Tuning an antibody Fv against a tailed-phage virion structural protein

The most distinctive residue of this site is an aspartate, set in a strand where a glutamate and then an arginine follow at two-residue intervals. A binder arriving here meets charges of both signs close together, next to a greasier patch of isoleucines, a valine and a glycine, and loops rich in small polar residues. The target is a virion structural protein from Caudoviricetes, the tailed bacteriophages, and the sequence shown may be only one domain of it. The binder is an antibody Fv, a heavy and a light variable domain. Everything said here about structure, contacts and binding was computed by a model; none of it was measured.

Target sequence: MAAVALNTFKTIRHNLTNSTVGIYTAPIGVASIIVSAQIANISTGNTTYLATFSHFRTEGGQFDLIKDGGIPVKDALSPLTGRLVLETDDEIRVSSNENGVLQITMSVLETAKG

Starting design: VH: EVQLVESGGGLVQPGGSLRLSCAASEFSVKGKTLSWVRQAPGKGLEWVSVIDVDDKTYYADSVKGRFTISRDNSKNTLYLQMNSLRAEDTGVYYCAREELGAFFYWGQGTLVTVSS VL: DIQMTQSPSSLSASVGDRVTITCQASQDIKLAINWYQQKPGKAPKLLIFDGDQLHTGVPSRFSASGSGTDFTFTISSLQPEDIATYYCHQSYGNPSTFGQGTRLEIK

The two are predicted to dock like this:
Amino acid sequence: MAAVALNTFKTIRHNLTNSTVGIYTAPIGVASIIVSAQIANISTGNTTYLATFSHFRTEGGQFDLIKDGGIPVKDALSPLTGRLVLETDDEIRVSSNENGVLQITMSVLETAKG
Amino acid sequence: EVQLVESGGGLVQPGGSLRLSCAASEFSVKGKTLSWVRQAPGKGLEWVSVIDVDDKTYYADSVKGRFTISRDNSKNTLYLQMNSLRAEDTGVYYCAREELGAFFYWGQGTLVTVSS
Amino acid sequence: DIQMTQSPSSLSASVGDRVTITCQASQDIKLAINWYQQKPGKAPKLLIFDGDQLHTGVPSRFSASGSGTDFTFTISSLQPEDIATYYCHQSYGNPSTFGQGTRLEIK
Repeated sequence: MAAVALNTFKTIRHNLTNSTVGIYTAPIGVASIIVSAQIANISTGNTTYLATFSHFRTEGGQFDLIKDGGIPVKDALSPLTGRLVLETDDEIRVSSNENGVLQITMSVLETAKG
Repeated sequence: EVQLVESGGGLVQPGGSLRLSCAASEFSVKGKTLSWVRQAPGKGLEWVSVIDVDDKTYYADSVKGRFTISRDNSKNTLYLQMNSLRAEDTGVYYCAREELGAFFYWGQGTLVTVSS
Repeated sequence: DIQMTQSPSSLSASVGDRVTITCQASQDIKLAINWYQQKPGKAPKLLIFDGDQLHTGVPSRFSASGSGTDFTFTISSLQPEDIATYYCHQSYGNPSTFGQGTRLEIK
């Protein structure tokens, strides 16, 4: 029997660092939709920390959806106003201005291209 | 699936040079965080070098000044140029791709033996 | 560089036993620790990343906890296929470093 194409939902969770880190790359043969993303300030102080959320494509490089977006303590930021489609090999990247103070949760839908 | 295949290992005399290659498939090496990790026979894992998303390079102190990490985007290949090789550089060299801060993808390794 | 001190270096246990491995970081690394399994003659395999998150397909008997400098990796009920060497790895900064490894055997 031939393989059946499936839709797969994934939740990506990551503790941001002050380095730019790729958190998701759309697999070859897969169309990916970023359904939602939220970045929360989980620090115990009263400092606003800065998050950068970016799309990367091999041809054209990095585009920032949010650059140095401020997130107050006990608060969160959604870097997307809607869904984001990733083409094959596109990557989502994140960074913070400080290690260990921001967390991202991101929902992804993957569909086989056929 | 993502695949990483190392090559270029072999027997070399102390003071010699080798270039390791890591061919990637099912993803583009451009703009990805890629590392070399080595393992001496019967020993633990030792991180060797990384090339980050911005092409900045970092090296373990034990190899700094002797090893150079690079990538060729047109060949979709990561390299490790190893010069002034020493006996303690002997081991299996793994190519690895970082995702979410961890090594999600590993090659099967290539053996480098530095001996007279 | 951040030093990761892993213990014990080797460990024997029976099938069904609870196994605990520890790592200590030379500085506060928050939750930026990962754990790998390596079977003889094979490349390492990621089990747990970002402190306590199981990689896809990793059995629930594997877990990890801790933050800051002291970290624990646990196998709740040891299985025969868990014979391997286990490594911790810090990803707090770039570059990253590994612990010395713990060789696990079935007695």

Binder residues carry the prefix H: or L: for their chain and are numbered sequentially along it; residues without a prefix belong to the target. In the starting design, H:K32 in the first heavy loop formed a salt bridge with D89 of the target and lay against E91. H:K30, nearby, reached the backbone of T58. In the third heavy loop, H:L100 filled the greasy patch formed by I12, H14 and I23, while its backbone hydrogen-bonded to the backbone of G22. On the light chain, L:D50 bonded to H14 and N15, L:Q53 bonded to the backbone of R13, and L:Y92 rested on N99. Each step below changed one or two residues of the working design, meaning the best design so far.

The first step was H:L100->I, in the third heavy loop. Predicted binding was greatly reduced, and the starting design stayed in place. The leucine had sat against I12, H14 and I23; with isoleucine, the model no longer settled on a reliable placement. The two side chains match in size and greasiness, so the likelier culprit is shape, since isoleucine branches right beside the backbone.

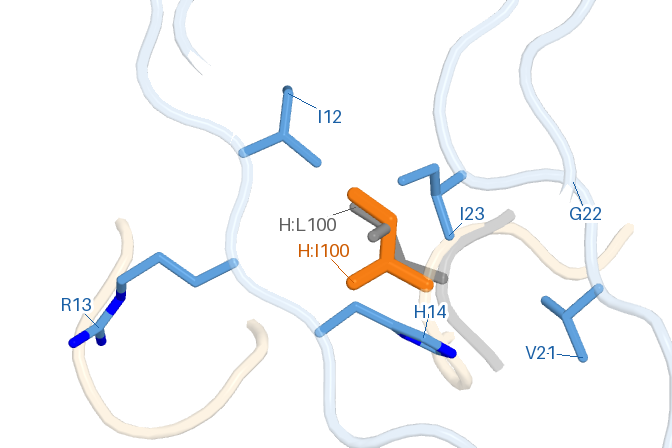
Close-up of H:L100->I with the target's I12, H14, G22 and I23 among the residues drawn; the old side chain is gray, the new one orange and the target blue. Dashes in these pictures mark polar contacts in a single prediction; the discussion ignores those that don't recur across predictions.

The next step paired H:K30->R in the first heavy loop with H:E99->D in the third. The pair was predicted to be strongly damaging, so neither swap was kept. H:K30 had held the backbone of T58 through its side chain, and H:E99 had only grazed G22, I23 and Y24. Both swaps preserved charge, so charge alone does not explain the loss, and the pairing hides which swap mattered.

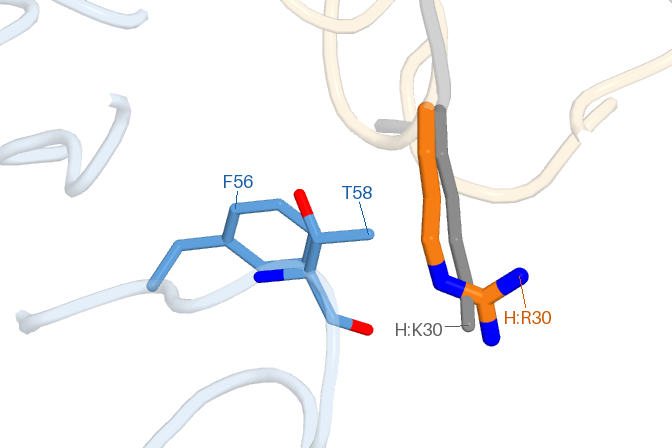
Close-up of H:K30->R, laid onto the earlier design's pose, with the target's F56 and T58.

Then came H:K30->E together with L:Q53->D, the latter in the second light loop. By the model, this version was far less likely to bind, and the working design did not change. The lysine's bond to T58 and the glutamine's bond to the backbone of R13 were both put at risk, and no dependable complex was predicted. Both swaps brought in negative charge, which may have suited the site poorly, but their effects cannot be separated.

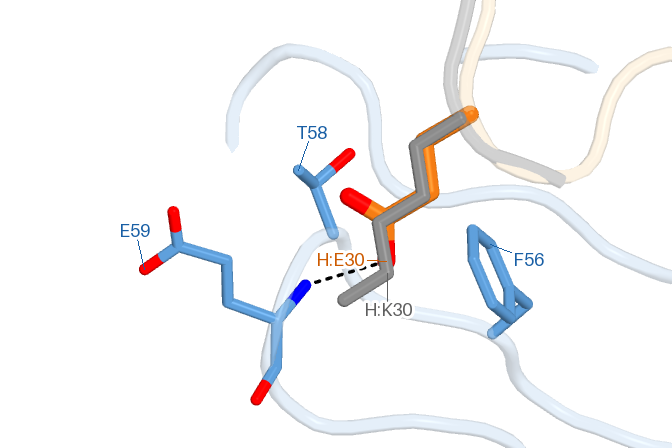
Close-up of H:K30->E with the target's F56, T58 and E59.

The following step combined H:K32->R in the first heavy loop with H:L100->F in the third. It came out far ahead in the prediction and became the working design. The new arginine kept the salt bridge with D89, added a side-chain bond to that residue's backbone, and lay against F56 instead of E91. The phenylalanine kept its predecessor's contacts with I12, H14 and I23, as well as the backbone pairing with G22. Arginine can form more hydrogen bonds than lysine, which may have helped, though this step alone could not divide the credit.

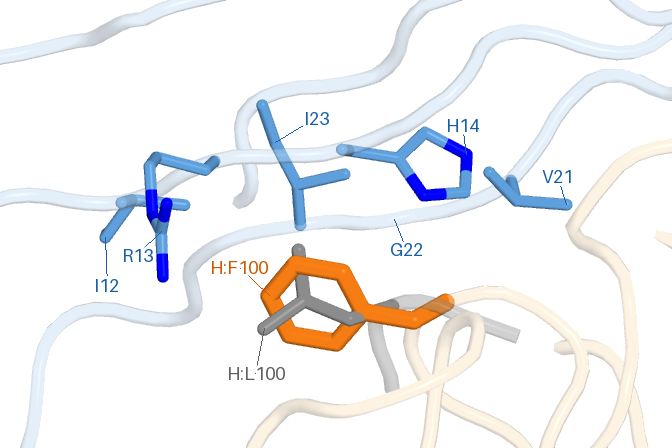
Close-up of H:L100->F with the target's I12, H14, G22 and I23.

H:F100->I was tried next, alongside L:Y92->R in the third light loop. Predicted binding dropped severely, and the pair was discarded. The phenylalanine had filled the patch around I12, H14 and I23, and the tyrosine had rested on N99 while its backbone bonded to the same residue. Isoleucine had already failed at H:100 on its own, so its shape is again a reasonable suspect, but the arginine may have contributed.

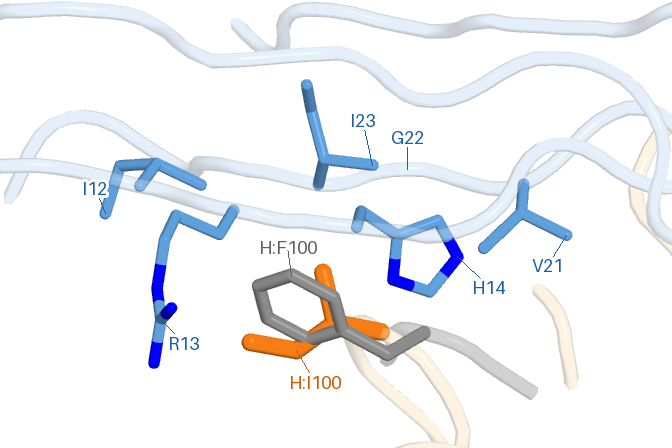
Close-up of H:F100->I with the target's I12, H14, G22 and I23.

Another step changed H:R32->G and L:Y92->H. The combination was predicted to be highly damaging, and the working design was retained. H:R32 had been the partner of D89, and L:Y92 had covered N99. Glycine has no side chain, so it could not have kept the salt bridge; that probably accounts for part of the loss, with the histidine's share unknown.

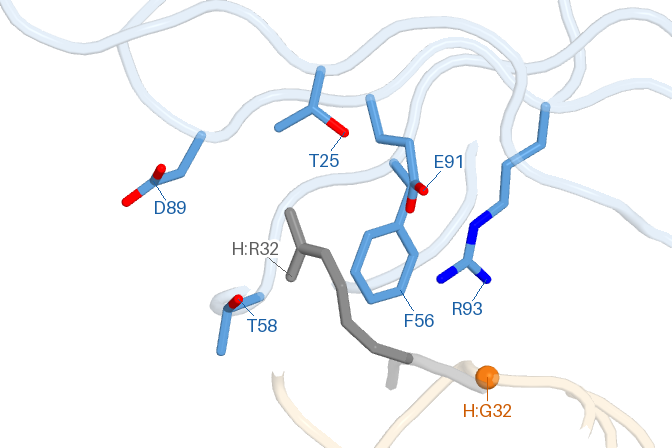
Close-up of H:R32->G with the target's F56, D89, E91 and R93.

The next pair was H:G101->I, at the tip region of the third heavy loop, and L:D50->N, in the second light loop. The model put it far behind the working design, which stayed as it was. H:G101 had made only slight contact with V21, whereas L:D50 had bonded to H14 and N15. Asparagine is close to aspartate in size but lacks its negative charge, and isoleucine is much bulkier than glycine. Either change could have been responsible.

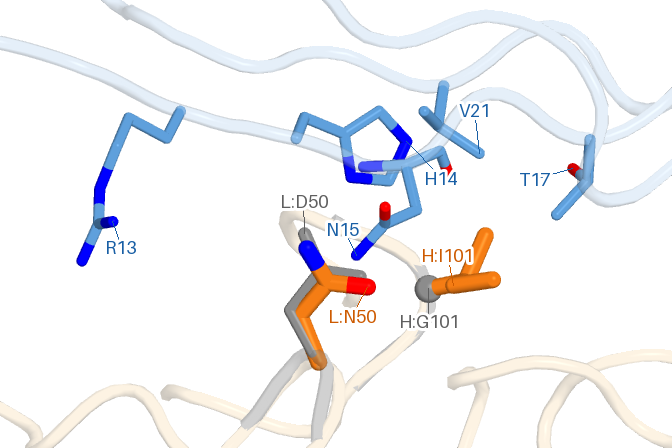
Close-up of L:D50->N and H:G101->I, laid onto the earlier design's pose, with the target's H14, N15 and V21.

Two swaps in the third light loop followed: L:Y92->M and L:N94->K. Predicted binding was plainly improved, and both were carried forward. The methionine still lay against N99, although the tyrosine's backbone bond to that residue was gone. The lysine came just within reach of S19, where the asparagine had made no steady contact. An aromatic ring was evidently not essential at L:92 in the model, and a flexible greasy side chain may have fitted N99 at least as well.

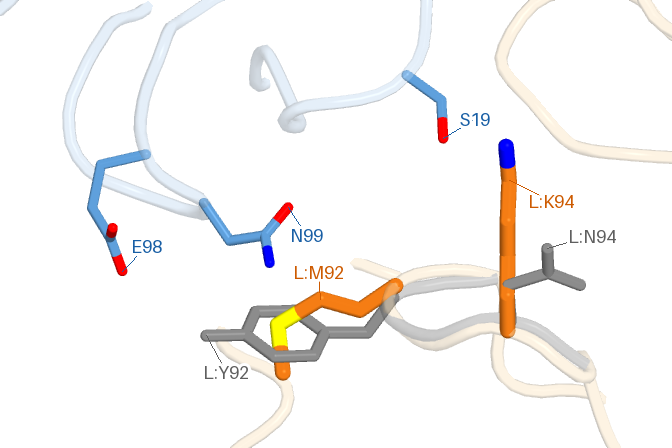
Close-up of L:Y92->M and L:N94->K with the target's S19 and N99.

H:G101->M was then tested by itself. It was predicted to be severely damaging and was not kept. The glycine had barely met V21, yet replacing it left the model without a trustworthy binding arrangement. Since glycine is the smallest residue, the simplest inference is that this spot had no room for a large side chain, which also fits the earlier failure of the pair containing isoleucine here.

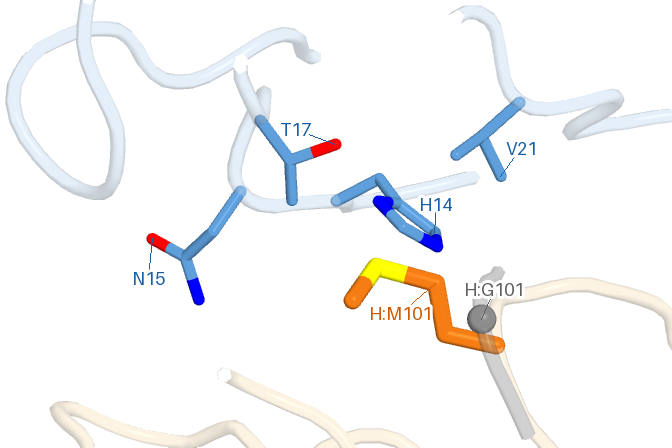
Close-up of H:G101->M with the target's H14, N15 and V21.

L:K94->V was the next single swap. Predicted binding was about unchanged, so the lysine stayed. Its light touch on S19 disappeared with valine, at no evident cost. The contact was so slight that its loss probably mattered little, which also hints that the earlier gain in this loop owed more to L:M92 than to L:K94.

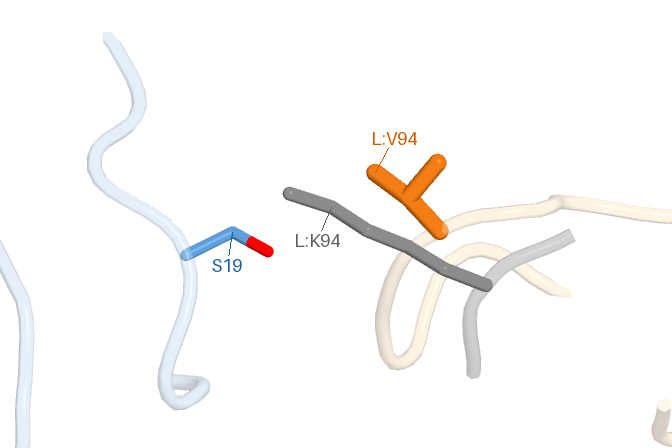
Close-up of L:K94->V with the target's S19.

The first heavy loop was changed again, with H:K30->Y and H:R32->I together. The result was far less likely to bind, by the model, and the working design was left alone. By this stage H:R32 had salt bridges with both D89 and E91, despite sitting near the like-charged R93, and H:K30 lay against T58. Isoleucine carries no charge and could not have replaced those salt bridges, a probable cause of much of the loss; the tyrosine's effect remained unresolved.

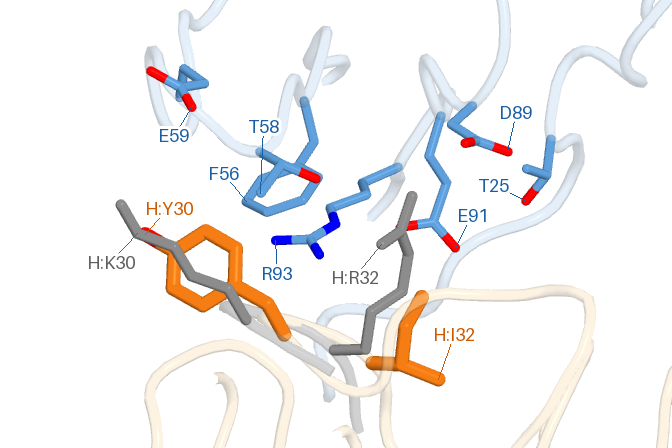
Close-up of H:R32->I and H:K30->Y with the target's T58, D89, E91 and R93.

Next, H:F100->L returned leucine to the third heavy loop. Predicted binding was essentially the same, and the phenylalanine was retained. Leucine kept H14, I23 and the backbone pairing with G22, but lost I12, and a salt bridge between H:R97 and E91 also vanished. Both residues are large and greasy, which may be what the patch chiefly required. The near tie also suggests, without proving it, that H:R32 brought much of the earlier joint gain.

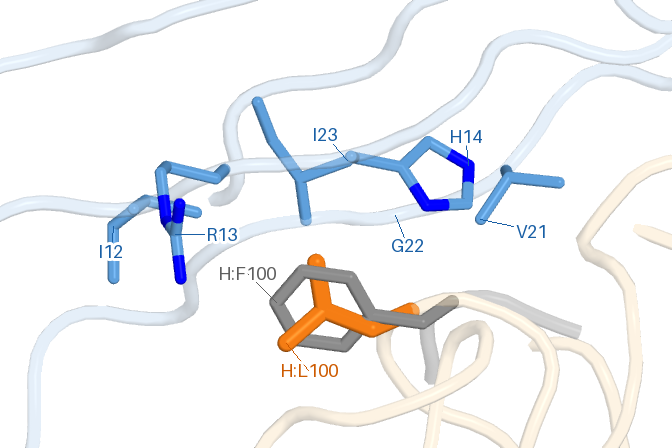
Close-up of H:F100->L with the target's I12, H14, G22 and I23.

L:S91->Y, in the third light loop, was tried alone. It came out behind in the prediction, by a clear but not drastic margin, and was dropped. The serine had made no steady contact with the target, while the tyrosine lay against T17. A new contact was therefore not enough to help, and the listed contacts do not show what offset it.

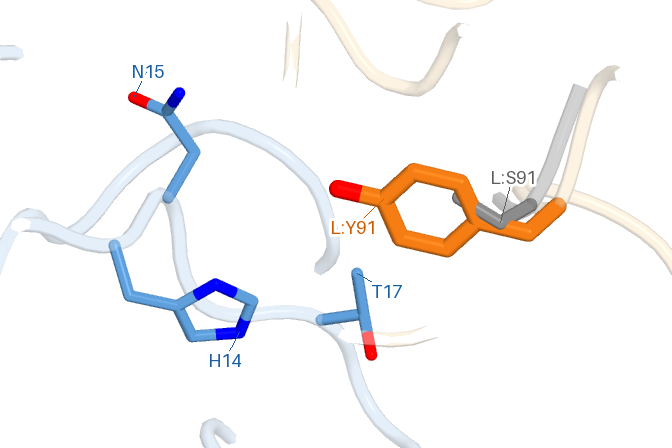
Close-up of L:S91->Y with the target's H14, N15 and T17.

The following step joined H:S28->T in the first heavy loop to L:D50->W in the second light loop. Predicted binding was heavily reduced, and both original residues stayed. H:S28 had rested on T58; L:D50 had been bonded to H14 and N15. Tryptophan is far larger than aspartate and has no negative charge, so it was the more obvious suspect, though threonine was not cleared.

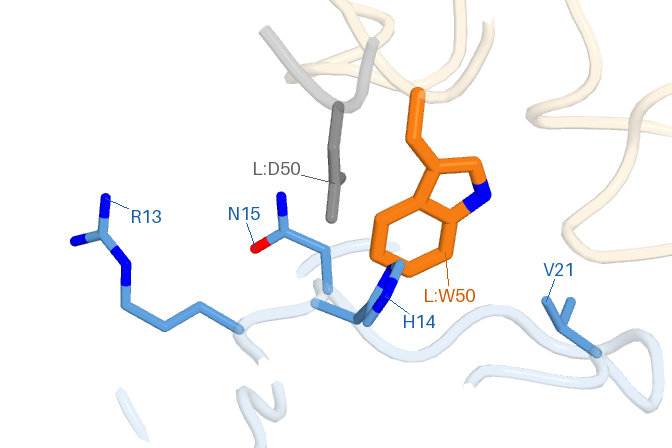
Close-up of L:D50->W with the target's R13, H14 and N15.

A light-chain pair came next: L:K30->T in the first loop and L:D50->Q in the second. The model judged it much worse, and the working design stood. The lysine had lain against G100, and the aspartate had again held H14 and N15. Glutamine is polar but uncharged, so the loss of negative charge may once more have been at fault, with the threonine's part unknown.

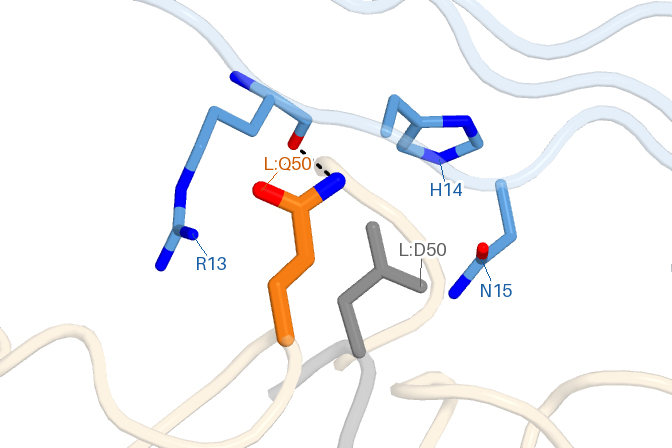
Close-up of L:D50->Q with the target's R13, H14 and N15.

L:D50->N was then made without any companion. The swap alone was predicted to be severely damaging, and the aspartate was kept. Its bonds to H14 and N15 were no longer part of any arrangement the model trusted. Because asparagine is nearly the same size, this is the cleanest sign in the series that the negative charge itself mattered here.

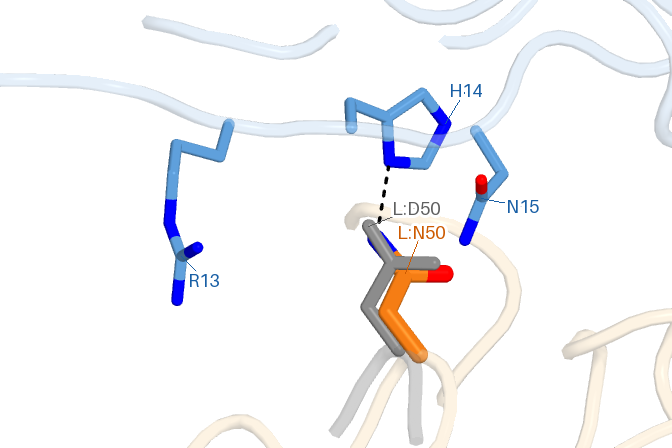
Close-up of L:D50->N with the target's R13, H14 and N15.

In the third heavy loop, H:E99->L was tested on its own. It was predicted to be advantageous, by a plain margin, and entered the working design. The glutamate had only brushed G22 and T25; the leucine lay firmly against G22. Elsewhere, H:R32 gained a hydrogen bond to T58 and L:K30 a contact with N99. A greasy side chain probably suited this spot better than a charged one that had found no firm partner.

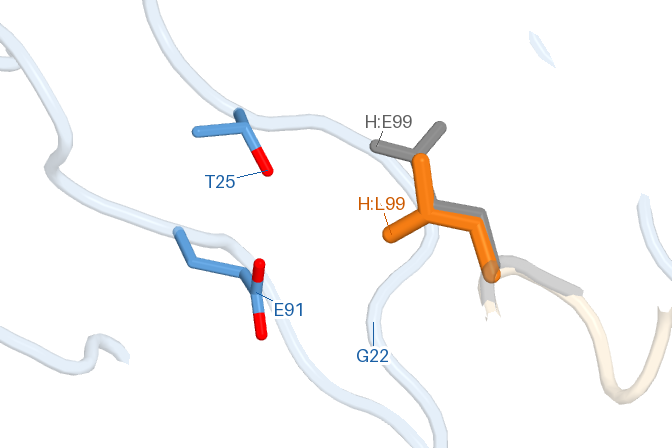
Close-up of H:E99->L with the target's G22, T25 and E91.

The next step was L:Q53->L, in the second light loop. Predicted binding was clearly reduced, though not drastically, and the glutamine remained. Leucine still lay against R13 but lost the side-chain bond to that residue's backbone, and one of L:D50's bonds to N15 went too. Leucine's side chain cannot hydrogen-bond, which plausibly explains at least part of the drop.

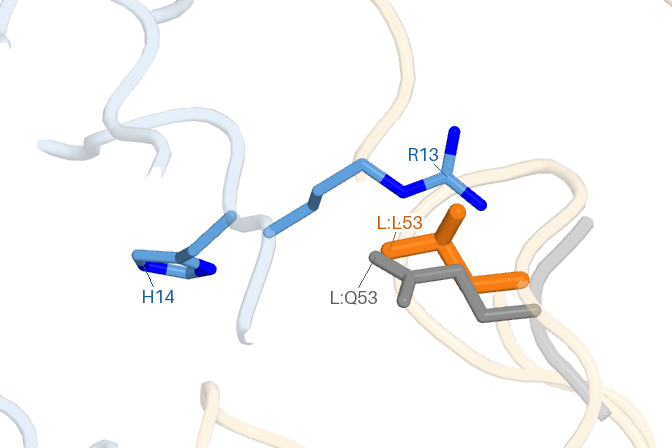
Close-up of L:Q53->L with the target's R13 and H14.

That was the end of the series. The best design was the one carrying H:K32->R, H:E99->L, H:L100->F, L:Y92->M and L:N94->K, and its predicted binding was far better than that of the starting design.

Final design: VH: EVQLVESGGGLVQPGGSLRLSCAASEFSVKGRTLSWVRQAPGKGLEWVSVIDVDDKTYYADSVKGRFTISRDNSKNTLYLQMNSLRAEDTGVYYCARELFGAFFYWGQGTLVTVSS VL: DIQMTQSPSSLSASVGDRVTITCQASQDIKLAINWYQQKPGKAPKLLIFDGDQLHTGVPSRFSASGSGTDFTFTISSLQPEDIATYYCHQSMGKPSTFGQGTRLEIK

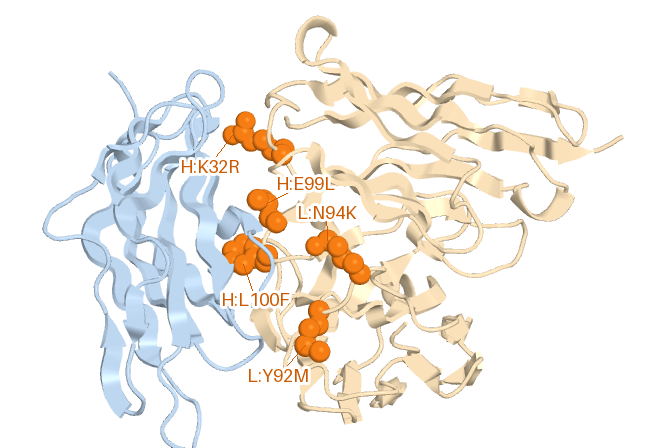
The whole final complex, with the target in pale blue, the binder in pale orange, and the side chains that differ from the start shown as orange spheres.

Taken together, the predictions favored a binder that answered this target's charges and greasy patch separately. At H:32 they favored a positive side chain facing D89 and E91. Arginine was in the best design, while glycine and isoleucine failed, though each alongside another swap. At H:100 they favored a large greasy residue against H14 and I23: phenylalanine and leucine were nearly equal, and isoleucine was best avoided. At H:99, leucine against G22 was preferred to glutamate. At H:101, glycine was worth keeping, since methionine alone was badly damaging.

On the light chain, L:D50 was the position to protect. Asparagine failed there even by itself, and glutamine and tryptophan failed in pairs, so a negative charge facing H14 and N15 looked necessary. L:Q53 deserved to stay for its side-chain bond to the backbone of R13. Methionine at L:92 appeared in an improved pair, and arginine and histidine there only in failed ones, so the preference is suggestive rather than settled. L:94 was tolerant, at least of lysine and valine, and serine was preferred to tyrosine at L:91.

Some positions remained open. Every swap at H:K30 failed, but always with a partner, and H:S28 and L:K30 were each changed only once, also in pairs. The cautious course was to leave all three as they were. More broadly, an extra contact did not guarantee a better prediction, and a residue that hardly touched the target, such as H:G101, could still be one that the design could not spare.